# Side-chain swaps in a minibinder against a Staphylococcus GNAT family acetyltransferase

Target: MYYEQNKVPTEKELKELYHSVGWFNYLTDEFTLTTLLNQSSFFITVKDNEQLIGLVRVITDDISIVYIQDLIVLPAYQRHGIGSELLNQVLNSFQHIRQIVLLTDNEQTKRKFYEKSGLFEVSQNNCLGFMKLNTI

Starting binder: DDDDDPNSPLGQIRRLLGRNDVEEALELLLEVDPDSEEFKEAFAAVKQIIRDAGLSREYEWFFRR

Here is the predicted structure of the unmutated complex.
């Protein structure tokens, strides 16, 4: 099992990964997943032999803020520490950035997962997060 | 193997959506090849029904990320 930075998998590998976790909005004719990754600032893939099994994708200016957008692990490989390793590699790579942020499901398991790596939910710091979801 | 086959993934998804079983229809999409025209049609139908029914808030988790 090996981790690689900024090496784009095939479109087929990416589609299988995103499909496996039900991220169907990424499975469209309007863009390819390889284009999505090429336009991202930083990403880490993890493969088991020749199989893409996980991904973390980041948007950053490499100065002031990191936004963690995608953190995906194939269902069969979940709960084996792979998600934590991907997250921790991002946190370590961007220790020089003041602000690292993400959005995730409002579930206790997600809260515990991120808190274990030292993140906190933003309302604990008298801060609001806002989002708009466009229907496209 | 025709567009009207009620046992095809699209036929099953249409029946589920006619009963407002959106979550089960989304789970069935995990069994459909994402490169197929069948997947594209079924997913477009799911999105349209969610929008038309005003269910976007209920299914906001589906449209995140």
């Amino acid at each position: 099992m090996y981790y690689e930075q900024n090496k784009v998998p095939t479109e087929k590998e990416l589609k299988e990964l995103y499909h496996s976790v039900g991220w169907f909005n990424y499975l469209t004719d309007e863009f390819t997943l390889t284009t999505l990754l090429n336009q991202s600032s930083f990403f880490i893939t993890v493969k088991d032999n020749e199989q893409l099994i996980g991904l973390v994708r980041v948007i950053t200016d490499d100065i002031s803020i990191v936004y963690i957008q995608d953190l995906i692990v194939l269902p069969a490989y979940q709960r084996h520490g792979i998600g934590s390793e991907l997250l921790n590699q991002v946190l370590n790579s961007f220790q020089h950035i003041r602000q690292i942020v993400l959005l995730t499901d409002n579930e206790q398991t997600k809260r515990k997962f991120y808190e274990k790596s030292g993140l906190f939910e933003v309302s604990q710091n008298n801060c609001l997060g806002f989002m708009k979801l466009n229907t496209i | 193997d025709d567009d009207d086959d009620p046992n095809s993934p699209l036929g099953q998804i249409r029946r589920l959506l006619g009963r407002n079983d959106v979550e089960e229809a989304l789970e069935l999409l995990l069994e459909v090849d994402p490169d197929s025209e069948e997947f594209k049609e079924a997913f477009a139908a799911v999105k349209q029904i969610i929008r038309d029914a005003g269910l976007s808030r209920e299914y906001e988790w589906f449209f995140r990320r």

All structures and outcomes here are computed, and none comes from experiment.

## 1. F39→L

All told, the F39→L variant is predicted to bind far more weakly than the starting design, which remains the template. F39, in binder helix 3, packs against target H19, F24 and L27. With leucine, no reliable bound arrangement emerges, suggesting that a smaller aliphatic group cannot replace the broad ring.

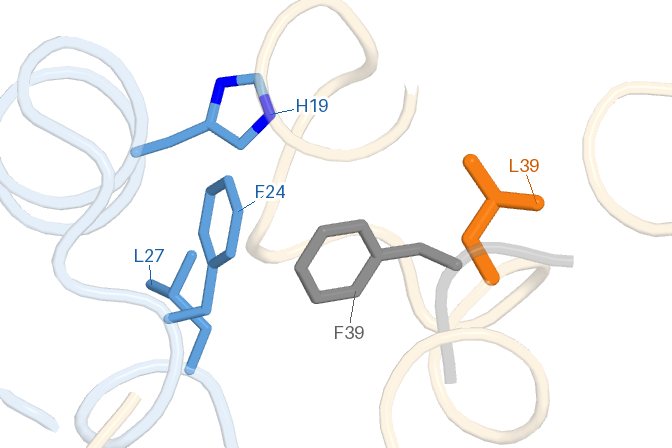
F39→L overlaid on the template's pose near H19, F24 and L27, with the old side chain gray, the new one orange and target residues blue. Dashes in these pictures mark polar contacts in a single prediction; the text follows the consensus of the predictions, so the two can differ.

## 2. L29→M and E60→A

Predicted engagement of the target intensifies with L29→M and E60→A, and this variant becomes the template. In binder helix 2, methionine preserves leucine's packing on target F24 and backbone hydrogen bond to target H19. In helix 4, alanine only grazes target L133, against which glutamate rested. Binder L55 now meets target T135, and binder F62 meets target N25. Neither swap can be credited separately.

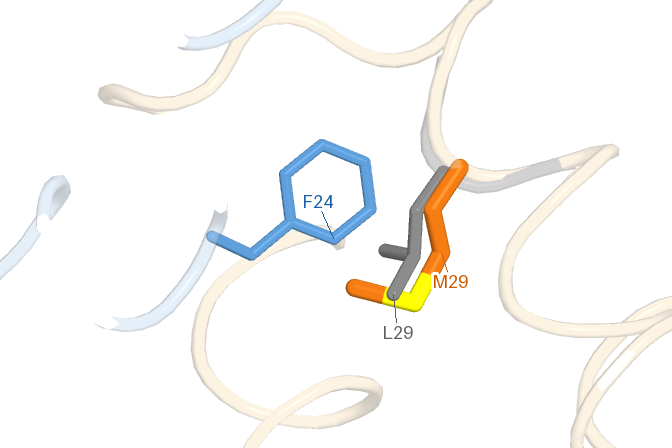
L29→M beside target F24.

## 3. V32→F

The predicted outcome for V32→F, compared with the template, is a loss. This binder loop position hydrogen-bonds to target H19 through its backbone with either residue. The ring finds no new partner, and the contacts leave the decline unexplained.

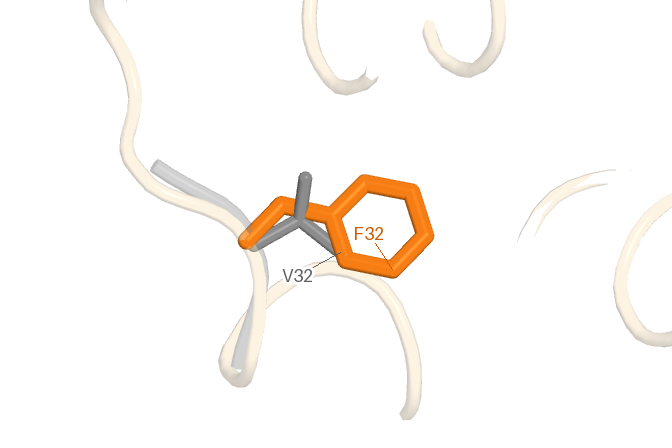
V32→F, with no target residue near enough to draw.

## 4. L30→Q

With L30→Q introduced in binder helix 2, predicted affinity falls. Glutamine retains leucine's packing on target F24 and adds a hydrogen bond to the target H19 backbone, while contacts shift elsewhere and binder R65 loses its bond to target N25. The new bond may not repay the cost of putting a polar amide against an aromatic ring.

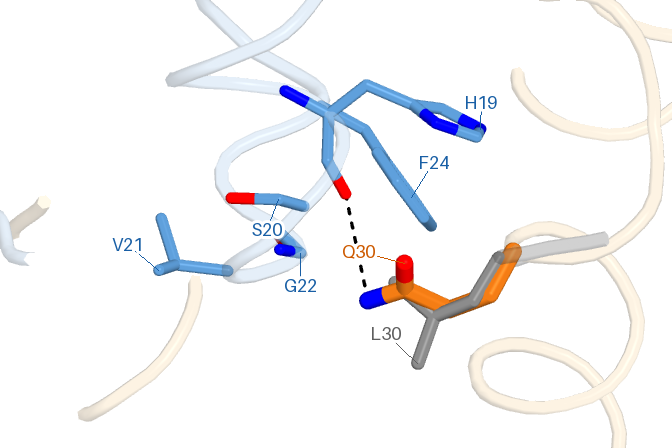
L30→Q near target H19, S20, V21, G22 and F24.

## 5. F39→Y

Against the template, F39→Y is predicted to make a poorer binder. Tyrosine still packs on target F24 and L27 and hydrogen-bonds to the F24 backbone, but it gives up the packing on target H19. Together with the leucine result, this suggests a site suited to an aromatic ring without a hydroxyl.

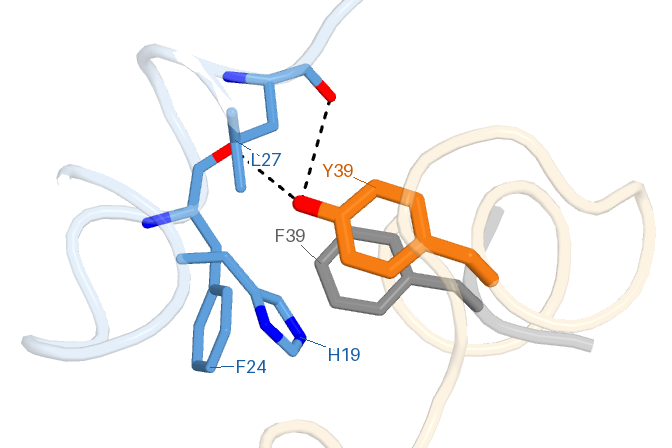
F39→Y among target H19, F24 and L27.

## 6. R51→L

Overall, the R51→L variant is predicted to bind about as well as the template, which is kept. Both side chains reach from binder helix 3 to pack on target T135, and other contacts are traded without net benefit. In this template, the positive charge appears dispensable.

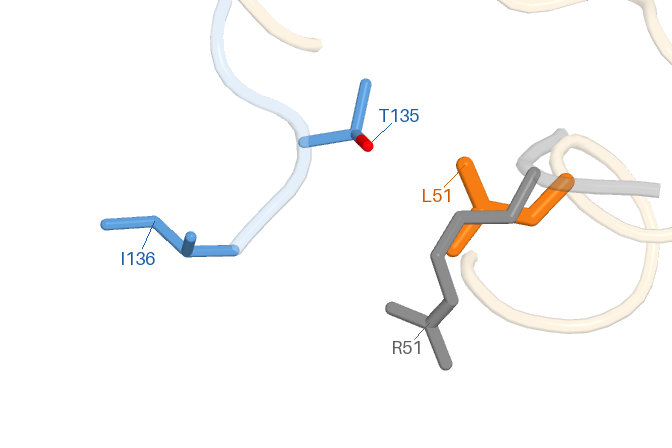
R51→L beside target T135 and I136.

## 7. F62→V

Modelled engagement strengthens with F62→V, making this the new template. Valine, in binder helix 4, gives up the ring's packing on target N25 but keeps the backbone hydrogen bond to it. Binder K47 and the binder F63 backbone now also bond to N25, and binder R51 bonds to the target T135 backbone. Removing bulk plausibly lets these neighbours settle closer.

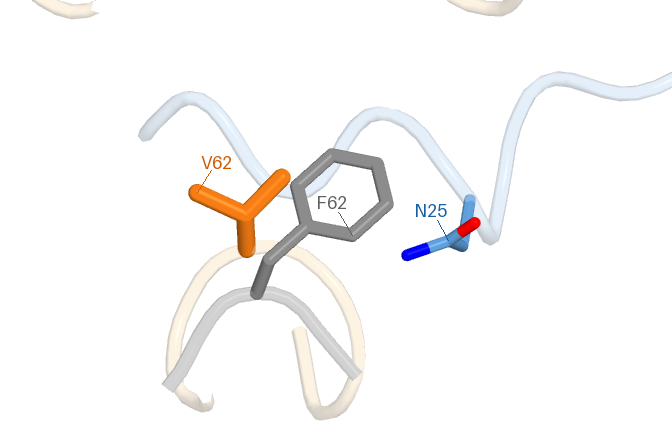
F62→V beside target N25.

## 8. M29→G

For M29→G, the computed outcome relative to the template is a loss. The binder's backbone bond to target H19 survives, but glycine has no side chain to cover target F24. Lost nonpolar contact is a likely cause, and glycine's flexibility may also loosen helix 2.

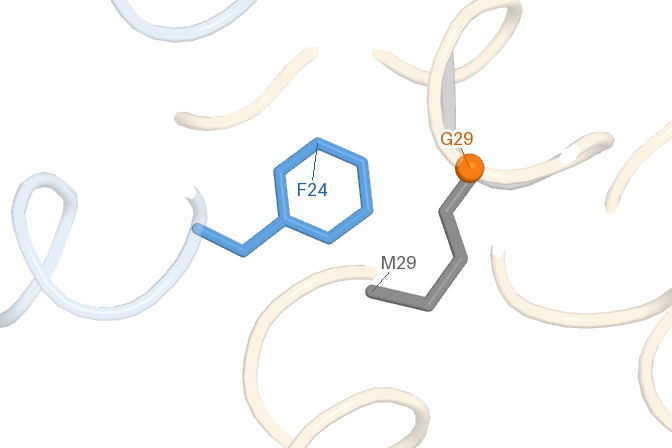
M29→G beside target F24.

## 9. F43→V

With F43→V in binder helix 3, expected affinity drops. Phenylalanine lies against target F24 and N25, which valine scarcely reaches. The backbones of binder F63 and R65 also lose their bonds to N25, despite new contacts nearby. The ring may therefore help seat the binder's C-terminal end.

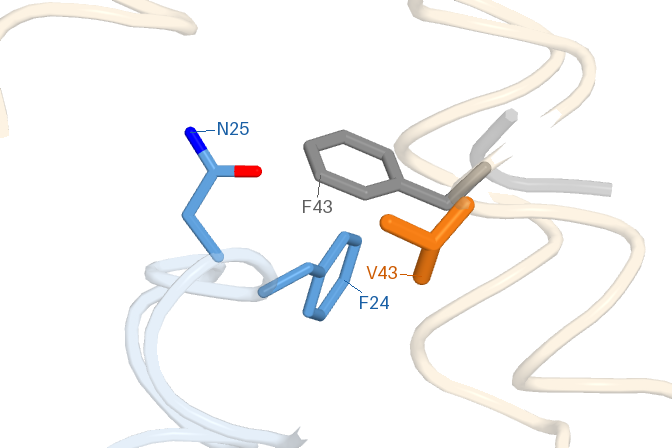
F43→V near target F24 and N25.

## 10. V62→A

V62→A is predicted to leave the binder far poorer than the template. Alanine makes no lasting target contact, and the backbone bond to target N25 disappears. Binder K47 loses its bonds to target N25 and I136, and binder R51 its bond to target T135. Although phenylalanine seems too bulky here, some bulk appears necessary to support this network.

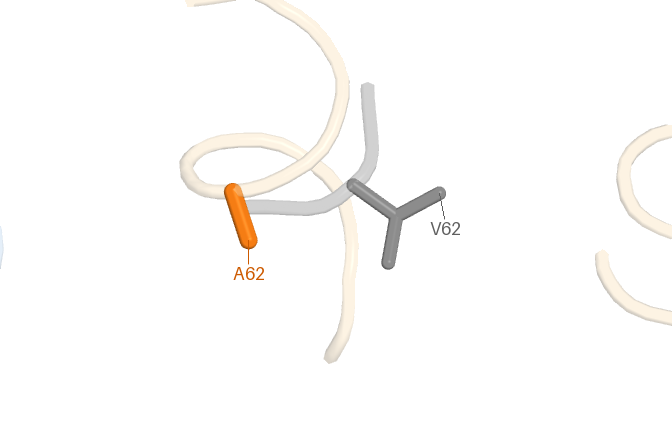
V62→A, with no target residue close enough to show.

## 11. L30→F

On balance, the L30→F variant is predicted to bind more weakly. The ring extends leucine's contact with target F24 to target V21 and G22, and its backbone bonds to target H19. However, binder L26 leaves F24 and binder M29 loses its H19 bond. The larger residue seems to gain contacts at its neighbours' expense.

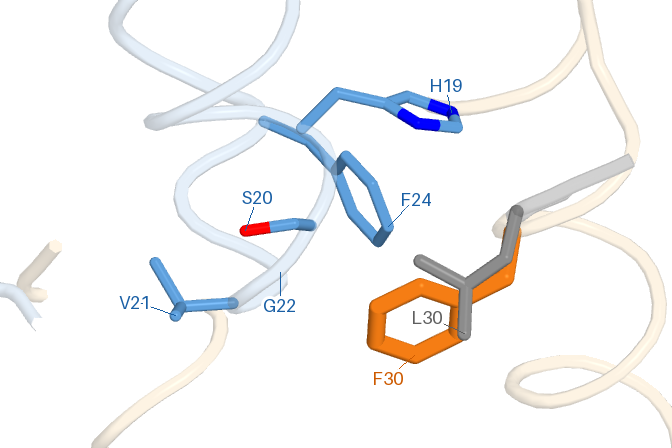
L30→F near target H19, S20, V21, G22 and F24.

## 12. V62→T

Predicted engagement wanes with V62→T. Threonine resembles valine in shape, yet it loses the backbone bond to target N25, and the same binder K47 and R51 bonds vanish as with alanine. Since a hydroxyl replaces a methyl, the position appears to need nonpolar character as well as moderate size.

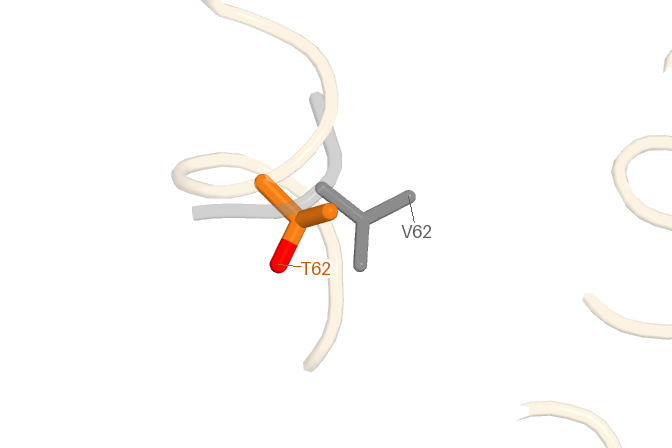
V62→T, with no target residue within drawing range.

## 13. F39→L

The predicted result of F39→L on the present template is a large loss. As in the starting design, removing the ring that rests on target H19, F24 and L27 leaves no dependable model of the complex. The swaps carried forward do not compensate.

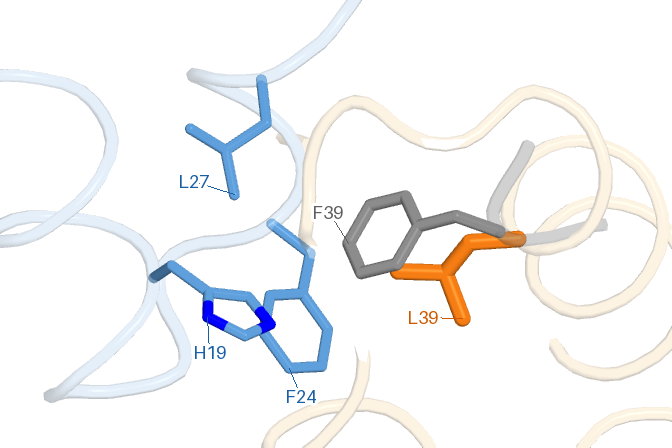
F39→L superimposed on the template's pose, with target H19, F24 and L27.

## 14. R65→H

With R65→H at the binder's C-terminus, predicted affinity rises, and the variant becomes the template. Arginine packs on target W23, bonds through its backbone to target N25 and forms a salt bridge with target D105. Histidine forfeits the salt bridge but both packs on and hydrogen-bonds to W23, while its backbone pairs with those of target N25 and Y26. Binder R64 gains packing on target M131. A compact polar ring apparently suits this loop better than a long charged chain.

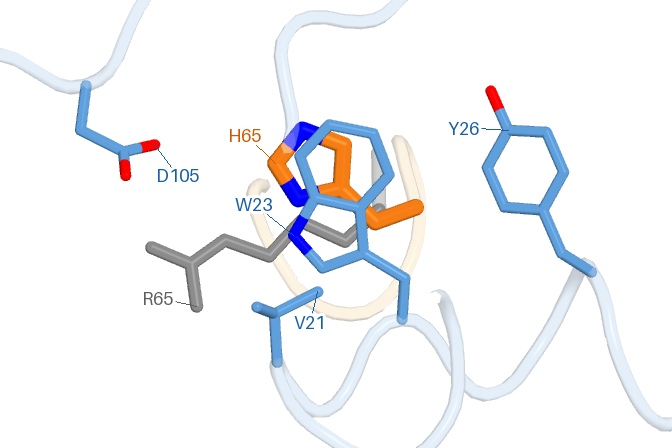
R65→H near target V21, W23, Y26 and D105.

## 15. H65→W

Measured against the template's prediction, H65→W is expected to give a poorer binder. Tryptophan packs on target W23 and T104 and bonds to target N25 and D105, but loses histidine's hydrogen bonds to W23 and Y26. Binder F63 also loses its bond to target N25. The larger ring may pull the terminus out of its favored alignment.

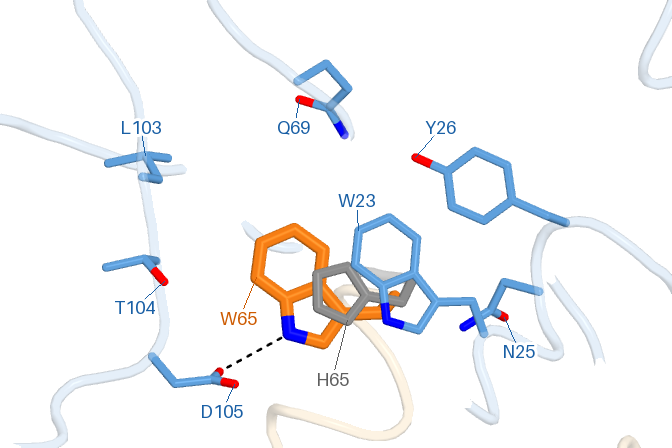
H65→W among target W23, N25, Y26, Q69, L103, T104 and D105.

## 16. D35→K

All told, the D35→K variant is predicted to bind much as before, so the template stands. Aspartate in this binder loop forms a salt bridge with target K15, which lysine merely brushes. Binder L30 gains a backbone bond to target H19. Tolerance of the charge reversal suggests that the bridge contributes little, perhaps because water competes for it.

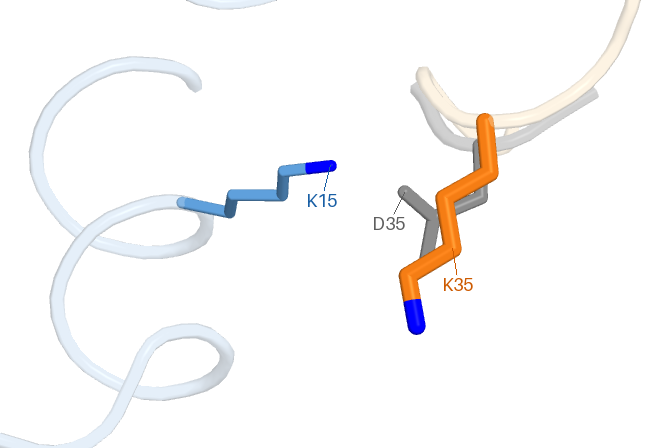
D35→K beside target K15.

## 17. F43→Y and R51→A

Predicted engagement weakens sharply with F43→Y and R51→A, both in binder helix 3. Tyrosine keeps contact with target F24 and N25 and adds a hydrogen bond to N25, but leaves target T28. Alanine loses arginine's packing and hydrogen bond at target T135. Binder K47 also releases target N25, and binder P34 and F39 lose packing on target L27 and T28, respectively. The blame cannot be divided between the swaps.

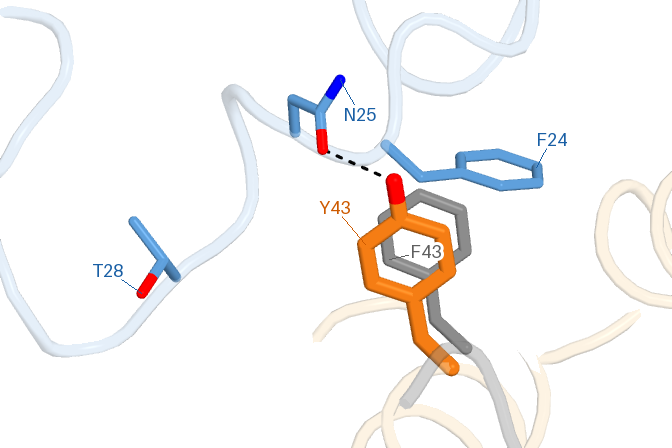
F43→Y near target F24, N25 and T28.

## What this target wants from a binder

The best design is variant 14, which carries L29→M, E60→A, F62→V and R65→H. It is predicted to bind far better than the starting design, with a confidently modelled interface.

Final binder: DDDDDPNSPLGQIRRLLGRNDVEEALELMLEVDPDSEEFKEAFAAVKQIIRDAGLSREYAWVFRH

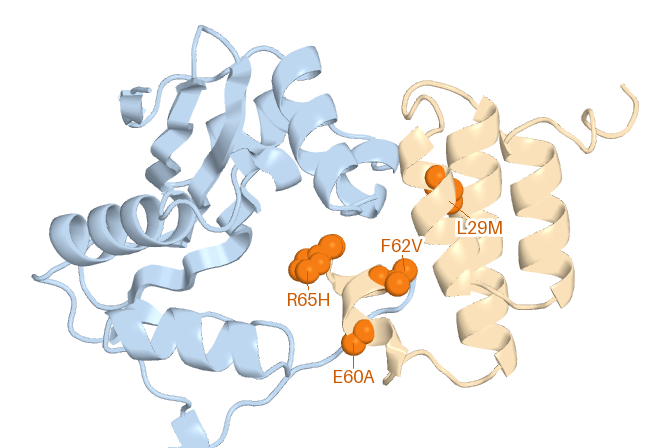
The final complex, with the target pale blue, the binder pale orange and side chains that differ from the start as orange spheres.

The predictions favor nonpolar cover for target F24 and its helical neighbours. Phenylalanine at binder position 39 is central, phenylalanine outperforms valine at 43, and methionine at 29 and leucine at 30 complete the cover. They also favor a hydrogen-bond network around target N25, Y26, T135 and I136, supplied by binder K47, R51 and the C-terminal backbone. This calls for a medium-sized, nonpolar residue such as valine at 62, with histidine at 65 against target W23. Charge at binder position 35 matters little.

The models argue against shrinking binder positions 29, 39 or 43, placing polar groups at 30, 39 or 62, and using alanine at 62. They also disfavor phenylalanine at 30, 32 or 62 and tryptophan at 65. A new contact that displaces existing ones often brings no predicted gain.